Minibinder mutations against ribosome maturation factor RimP

The target is RimP from the Bacteroidota/Chlorobiota group, a bacterial protein that helps the small ribosomal subunit mature. The site spans helices, strands and loops, and mixes hydrophobic side chains with aspartates and lysines.

Target sequence: MSPSFLYMIDKNKIDKLVNDTLKESSLFVVELKVDSQNNISVIIDGDEGVSIDKCVEVSRLIEGSLDREEEDFELSVSSYGIDKPILLHRQYKKYIEKAIELSLDDNSIKRGILHSFDDVNLFLKEELVKKKGPKSKSKKMIVGDTIEIPFEKIKLAKGVIVF

Starting binder, 91 residues: SLVRETRRILRKLKEAIKSQRFLKAAMNDMREFIWFNVDDPEILAEYLKYQRKITSYLKRGTRRGRRKAEKVEKKMVEFLERLEKLLEELE

In silico complex, binder last:
Amino acid sequence: MSPSFLYMIDKNKIDKLVNDTLKESSLFVVELKVDSQNNISVIIDGDEGVSIDKCVEVSRLIEGSLDREEEDFELSVSSYGIDKPILLHRQYKKYIEKAIELSLDDNSIKRGILHSFDDVNLFLKEELVKKKGPKSKSKKMIVGDTIEIPFEKIKLAKGVIVF
Amino acid sequence: SLVRETRRILRKLKEAIKSQRFLKAAMNDMREFIWFNVDDPEILAEYLKYQRKITSYLKRGTRRGRRKAEKVEKKMVEFLERLEKLLEELE
């Protein structure tokens, strides 16, 4: 138990620490917050998703770099869920060959299997509209031609989790 | 193997339930595994039902909410144990 000088945690210091920790790995920060009570919240994602083992590892590395005798803090490290909209360009990688839904700037909806993407465009194997009859147990999206969609036209993107 | 990985993630999830540490991360890990590797929308939908209920009950921060979450946690584990057996039979 330390003698009490209150040390406010600098968000920039934590941001640098976490980014240095994840440097050259398949993991990256989606969201980092530090509040006035030194509650630190880090949400990470990965090119192939994020395991609990990696969340624990990242949590331990951050905690080990902070001096508890100088700072009183609470740390939370969690993964960005596939149930939330895609926020970062890098997040699209984990959705390659998975079903996604795009809301475009003209208010249209496109669904399909993510084939690939580059810095400018997303390439989607577009879902065919007609599904097999009612109560079909078909688990797989039926897709047709690959279409090109500029990222600038995409208002919102998410995984198709519940079909 | 899908069976070995299912066992590993389920073990971690059971530990997280007992300790109540990293529970969100453990549930997300199982969700991502099912989505990427099992690739069955009905199995994923059932799992998500449990995850959403547990998250909702725990957010309440009450003793009653904790008791309700515990009941759903048990059902979730039972469901995942059945999934593990199903995967074993397919191998």

All structures and binding outcomes here come from computation, not measurement.

At the start, binder helix 2 lies against target I52, I82 and Y95, helix 3 meets target I161 and F163, and helix 1 forms salt bridges with target D53. Each design is made from, and compared with, the best one so far, called the template. Residues belong to the binder unless marked as the target's.

1. With D29->L, the binder is predicted to grip the target worse. D29 in helix 2 rests on target S51 and I52 and hydrogen-bonds to the latter's backbone. Leucine's side chain cannot make that bond, which may be why the variant has no reliable pose.

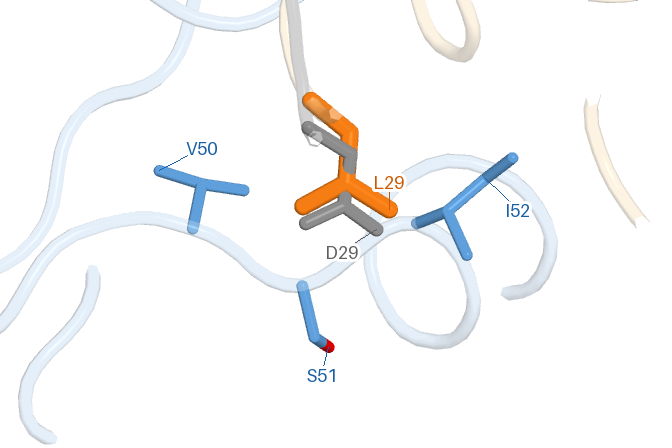
D29->L beside target S51 and I52, with the old side chain gray, the new one orange and target residues blue. Throughout, dashed lines are the polar contacts of just the one model drawn; the text follows the consensus of the predictions, so the two can differ.

2. The E42->Q variant is predicted to bind much like the template. This helix 3 side chain grazes target K137 before and target S136 after, so its charge seems to matter little. The D29 hydrogen bond and the contact of P41 with target F163 drop out at no evident cost. The mutation is not kept.

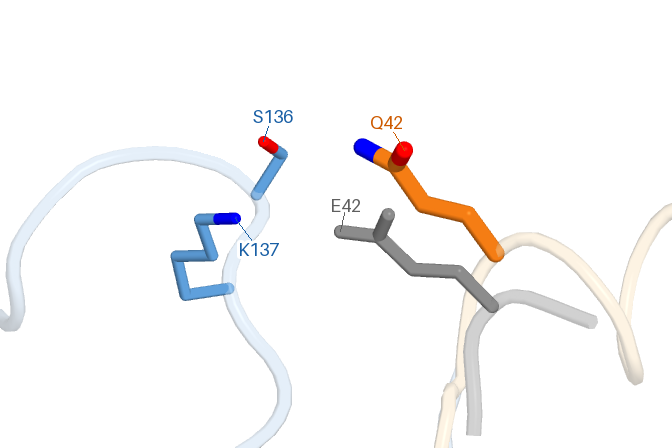
E42->Q with target S136 and K137.

3. Modelling W35->L suggests better binding. W35 in helix 2 touches target I82, Y95, K98 and I161, and leucine keeps only the isoleucines. Elsewhere, F22 gains contact with target C55, and A26 with target I52, so the smaller side chain may let the helix seat more closely. This design becomes the template.

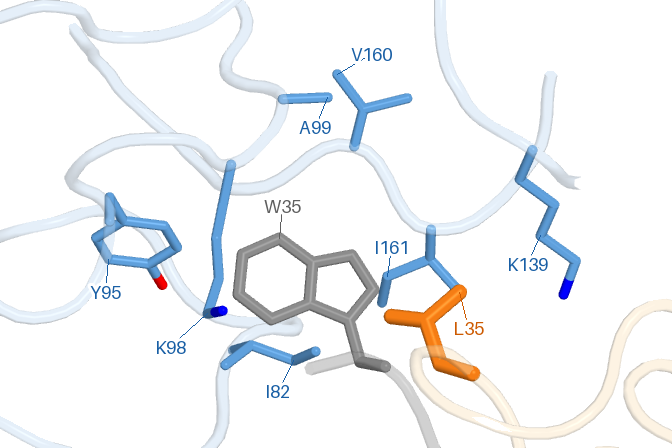
W35->L among target I82, Y95, K98 and I161.

4. With D39->N, the computed grip is far worse. D39, in the loop between helices 2 and 3, only brushes target K139, yet the variant cannot be placed with confidence. The negative charge may matter beside this lysine-rich target loop, but so slight a contact does not explain the loss.

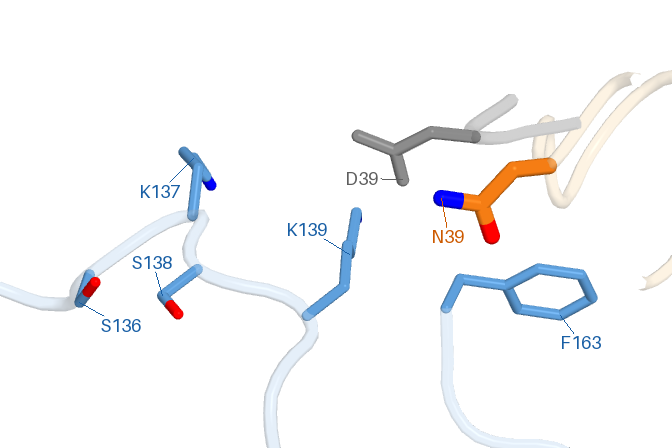
D39->N near target K137, S138 and K139.

5. The K24->H + E32->V + L44->E variant is a weaker predicted binder than the template. It adopts a different pose. In helix 2, position 24 leaves the like charge of target K84 for target D119 and V120, and position 32 moves from target I82 to target L87. In helix 3, L44 lay against target I161, while glutamate finds no steady partner. A charge probably suits that hydrophobic spot poorly, though the three effects cannot be separated.

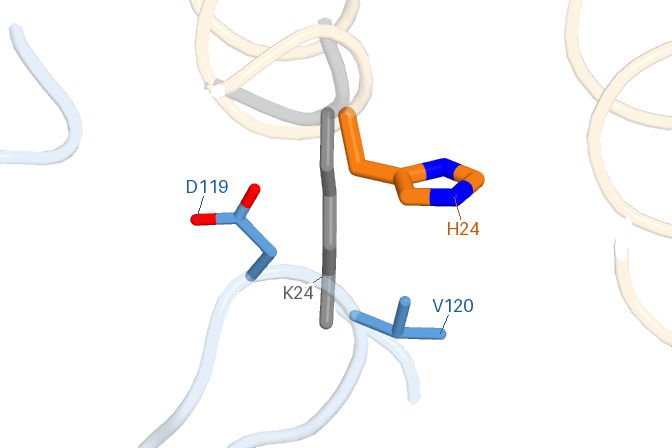
K24->H with target D119 and V120, the old binder laid onto the new pose.

6. Modelling K24->N + L35->Y + F36->I suggests far poorer binding. In the template's helix 2, K24 sits near target K84, L35 against target I82 and I161, and F36 against target K98. No dependable pose emerges for the variant. Tyrosine may bring back unwanted bulk at 35, but either other mutation could contribute.

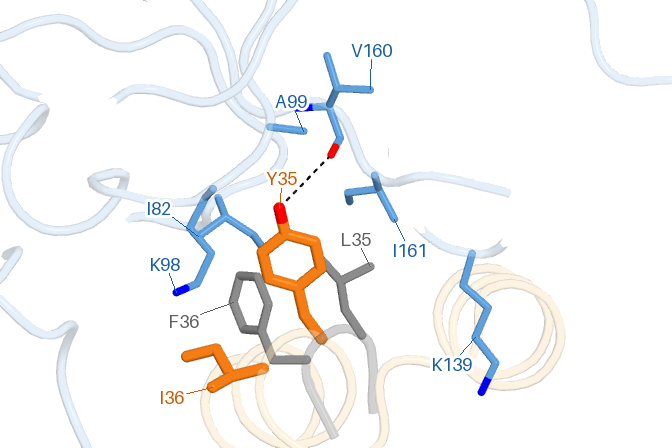
L35->Y + F36->I with target I82, K98 and I161.

7. With R31->L, the binder is predicted to grip far better. Position 31 in helix 2 gives up a salt bridge to target D83, still touches that residue, and adds target I82. Meanwhile the A25 backbone hydrogen-bonds to target S78, E32 pairs with target K94, and F36 reaches target Y95. Covering the isoleucine is probably worth more than a salt bridge that competes with water. This design becomes the template.

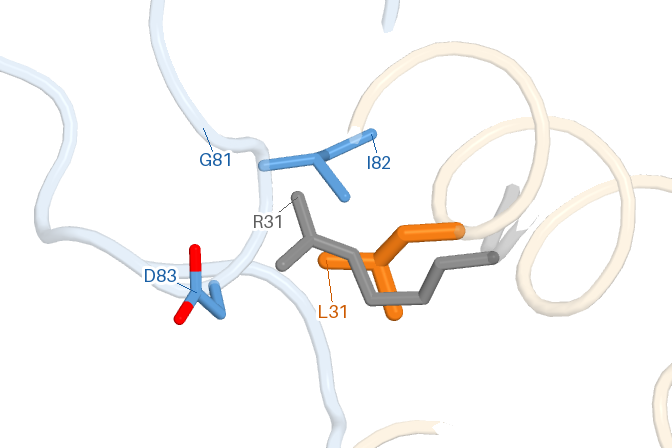
R31->L with target G81, I82 and D83.

8. The F22->Y + E32->V + F36->H variant is expected to bind far more weakly than the template. F22, in the loop before helix 2, nestles against target I52, C55, V56 and S59. E32 bonds to target K94 and the target V50 backbone, and F36 covers target I82, Y95 and K98. The variant has no trustworthy pose. Making both rings more polar and removing the glutamate's bonds are each plausible causes.

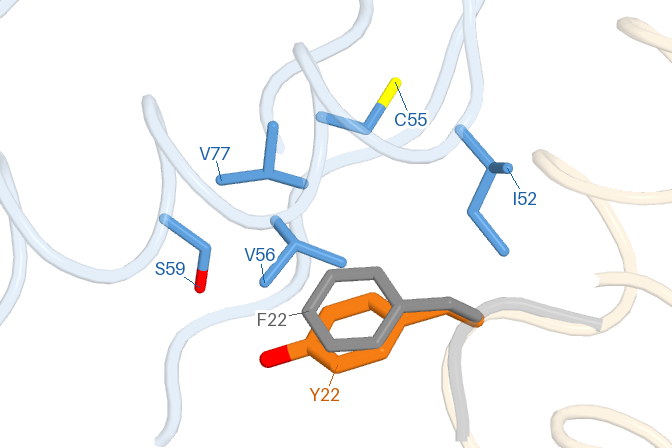
F22->Y with target I52, C55, V56 and S59, the variant laid onto the earlier pose.

9. Modelling E42->L suggests unchanged binding. E42 has no steady target partner in this template, and leucine only skims target K139, so it probably buries little surface. The template stays.

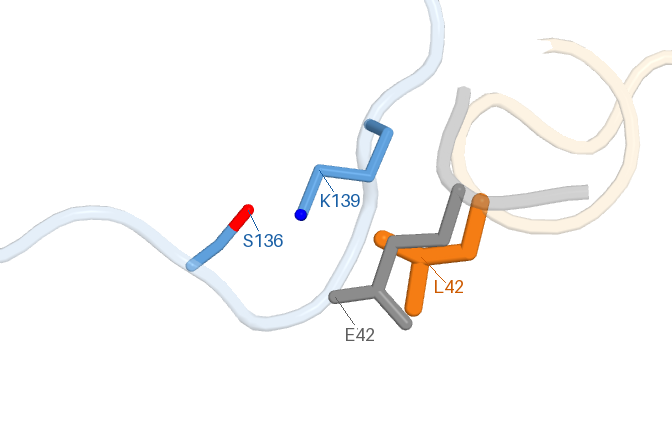
E42->L with target S136 and K139.

10. With R8->H + E32->Q + P41->W, the predicted grip is better. In helix 1, H8 replaces a salt bridge to target D53 with a hydrogen bond. Q32 stays on target I82, loses both the bridge to target K94 and a repulsion from target D45, and shifts its hydrogen bond from the backbone of target V50 to that of target E48. In helix 3, W41 keeps proline's contact with target F163, adds target K137 and K139, and bonds to the backbone of target S136 and K137. The backbones of I34, L35 and V38 now bond to target K139, while D40 loses its bridge to that lysine and A25 its bond to target S78. Fuller engagement of this target loop may explain the gain, but no single mutation can be credited. All three enter the template.

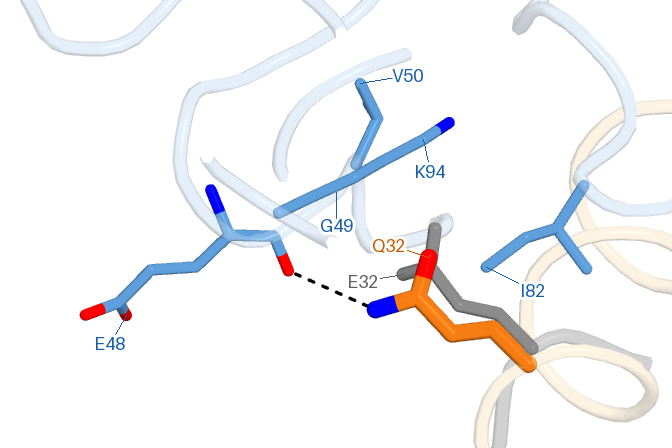
E32->Q with target E48, V50, I82 and K94.

11. The N28->Q variant is a far weaker predicted binder than the template. N28 in helix 2 hydrogen-bonds to both the backbone and side chain of target S79. Glutamine, one methylene longer, rests on target G81 instead, suggesting that those bonds need asparagine's exact reach. D39 also loses its bridge to target K140, and L48 its contact with target D83.

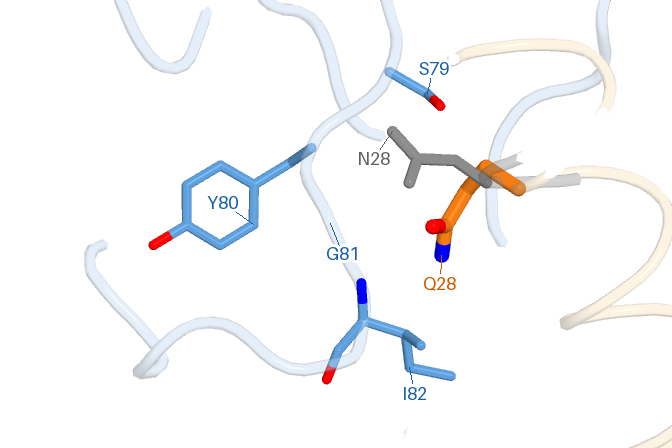
N28->Q with target S79, Y80 and G81.

12. Modelling A25->M + I34->F + L35->V suggests far poorer binding. In the template's helix 2, A25 sits against target C55, L35 touches target I82 and I161, and the backbones of I34 and L35 bond to target K139. The variant cannot be placed reliably. Larger side chains at 25 or 34 may crowd the fit, though neither is tested alone.

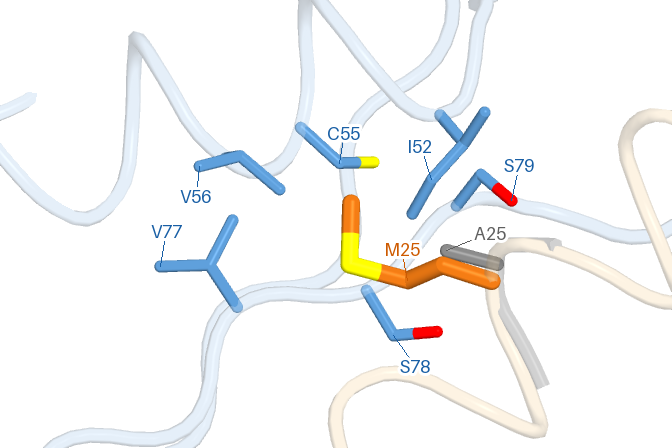
A25->M with target I52, C55 and S78, the variant laid onto the earlier pose.

13. With F36->Y, the computed grip is about the same. The ring keeps target I82 and K98 but leaves target Y95. A25, N28 and L35 gain contacts, while D39 and R52 lose salt bridges. Either aromatic ring seems to serve, and the template retains phenylalanine.

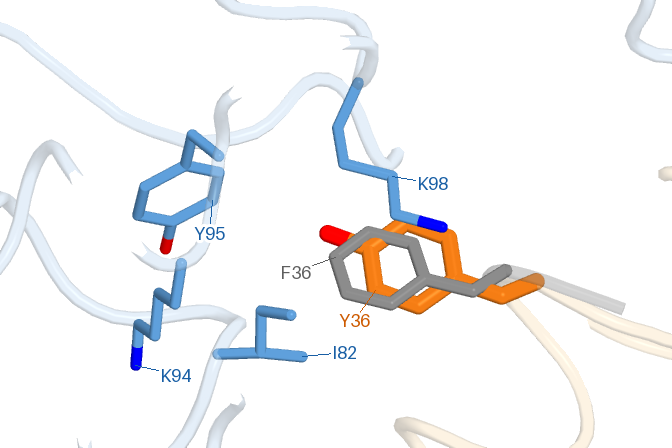
F36->Y with target I82, Y95 and K98.

14. The F36->G variant is expected to bind far more weakly than the template. Glycine removes the ring that covers target I82, Y95 and K98, and no convincing pose remains. Lost packing is the likely cause, and glycine's flexibility may also loosen helix 2.

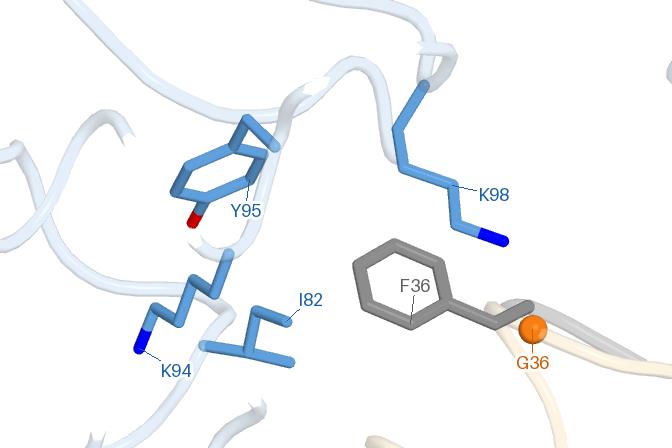
F36->G with target I82, Y95 and K98, the variant laid onto the earlier pose.

15. Modelling K12->E suggests unchanged binding. This helix 1 position still touches target I52, but its salt bridge with target D53 becomes a meeting of like charges. A25 regains its backbone bond to target S78, so either that compensates or the bridge contributes little. The template keeps lysine.

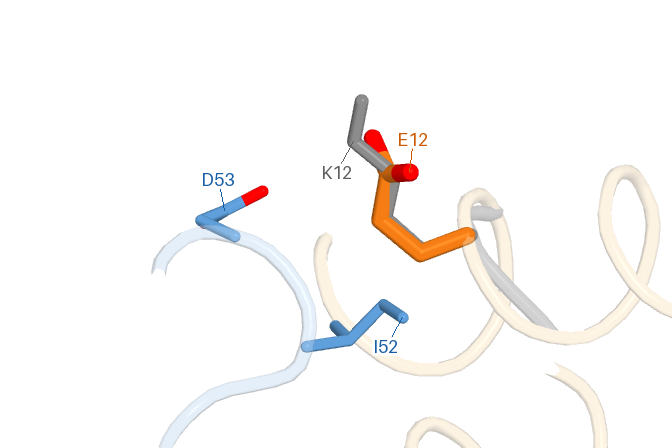
K12->E with target I52 and D53.

16. With A26->V + L44->D + L48->D, the predicted grip is far worse. A26 in helix 2 touches target I52. In helix 3, L44 lies on target I161 and F163, and L48 on target D83. The variant has no reliable pose. The aspartates would face a hydrophobic patch and a like charge, and valine may be too bulky, so any of the three could be responsible.

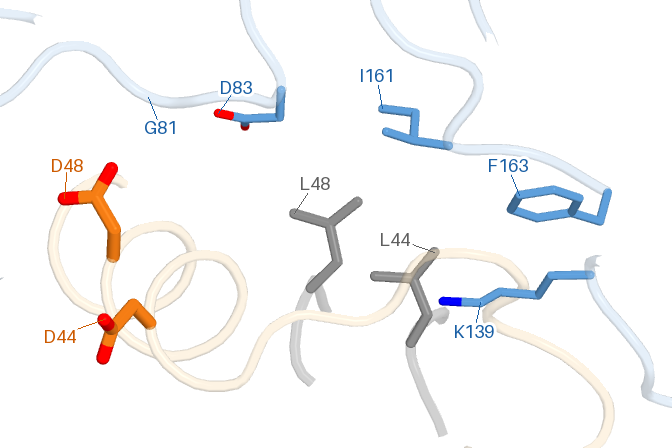
L44->D + L48->D with target D83, I161 and F163, the variant laid onto the earlier pose.

17. The L35->V variant is predicted to bind about as well as the template. Valine loses target I161 but keeps target I82 and the backbone bond to target K139. A25 regains its bond to target S78, and R52 loses its bridge to target D83. The loss in design 12 therefore probably involves its other mutations. Leucine stays.

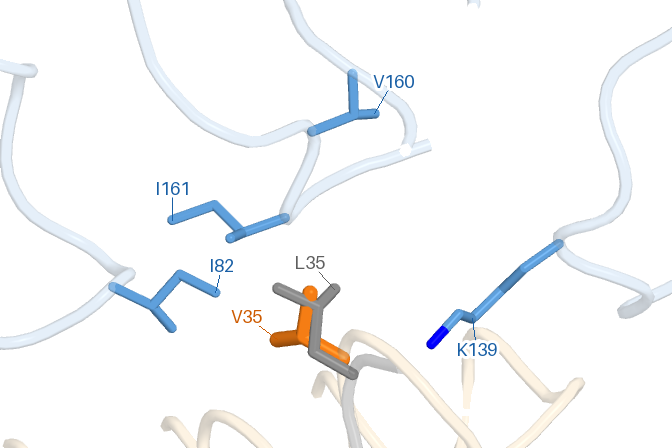
L35->V with target I82, K139 and I161.

18. Modelling E42->Y suggests unchanged binding. Tyrosine still leans on target K137, without glutamate's salt bridge. W41 moves a hydrogen bond from target S136 to target S138 and adds target V160 and I161, while L44 leaves target F163. These exchanges appear to balance, and the mutation is not kept.

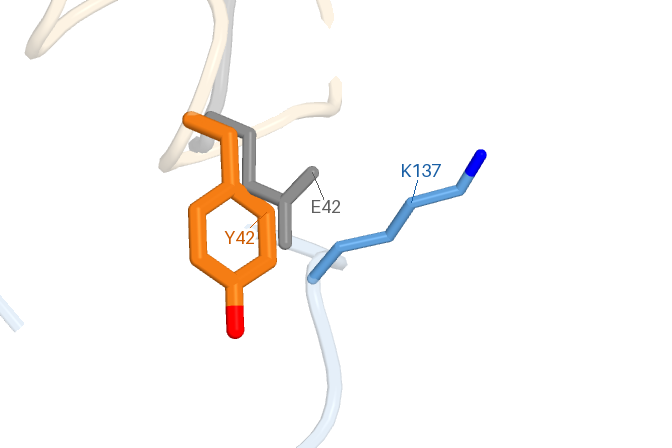
E42->Y with target K137.

The best overall is design 10, which carries R8->H + R31->L + E32->Q + W35->L + P41->W. It is predicted to bind far better than the starting binder, with a confidently modelled interface.

Final sequence: SLVRETRHILRKLKEAIKSQRFLKAAMNDMLQFILFNVDDWEILAEYLKYQRKITSYLKRGTRRGRRKAEKVEKKMVEFLERLEKLLEELE

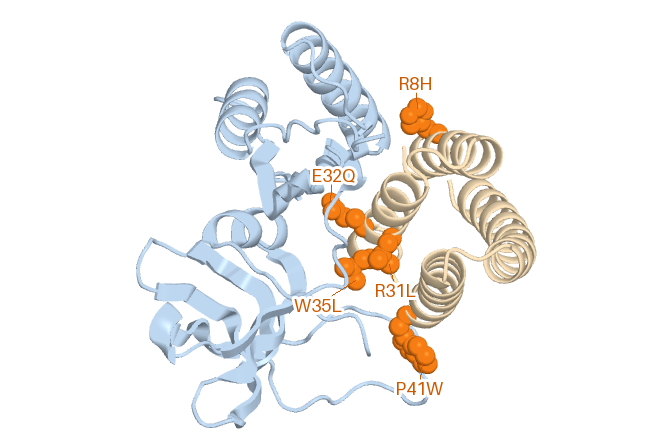
The final complex, with the target pale blue, the binder pale orange and side chains that differ from the start as orange spheres.

Against RimP, the predictions favor a hydrophobic helix 2 face around target I82: leucine at 31, leucine or valine at 35, and phenylalanine or tyrosine at 36. Beside it they favor short polar side chains, with N28 bonding to target S79, D29 to the target I52 backbone, and D39 to the target loop from S138 to K140.

Support for other positions comes only from combined mutations. H8, Q32 and W41 are favored as a set. The predictions also lean toward keeping F22 and small residues at 25 and 26 against the target helix bearing I52 and C55, and leucines at 44 and 48. Position 42 accepts every replacement tried, and position 12 tolerates charge reversal.

The predictions argue against arginine at 31, a bulky aromatic at 35, glycine at 36, a longer amide at 28, loss of the aspartate at 29 or 39 and, less certainly, acidic residues at 44 and 48.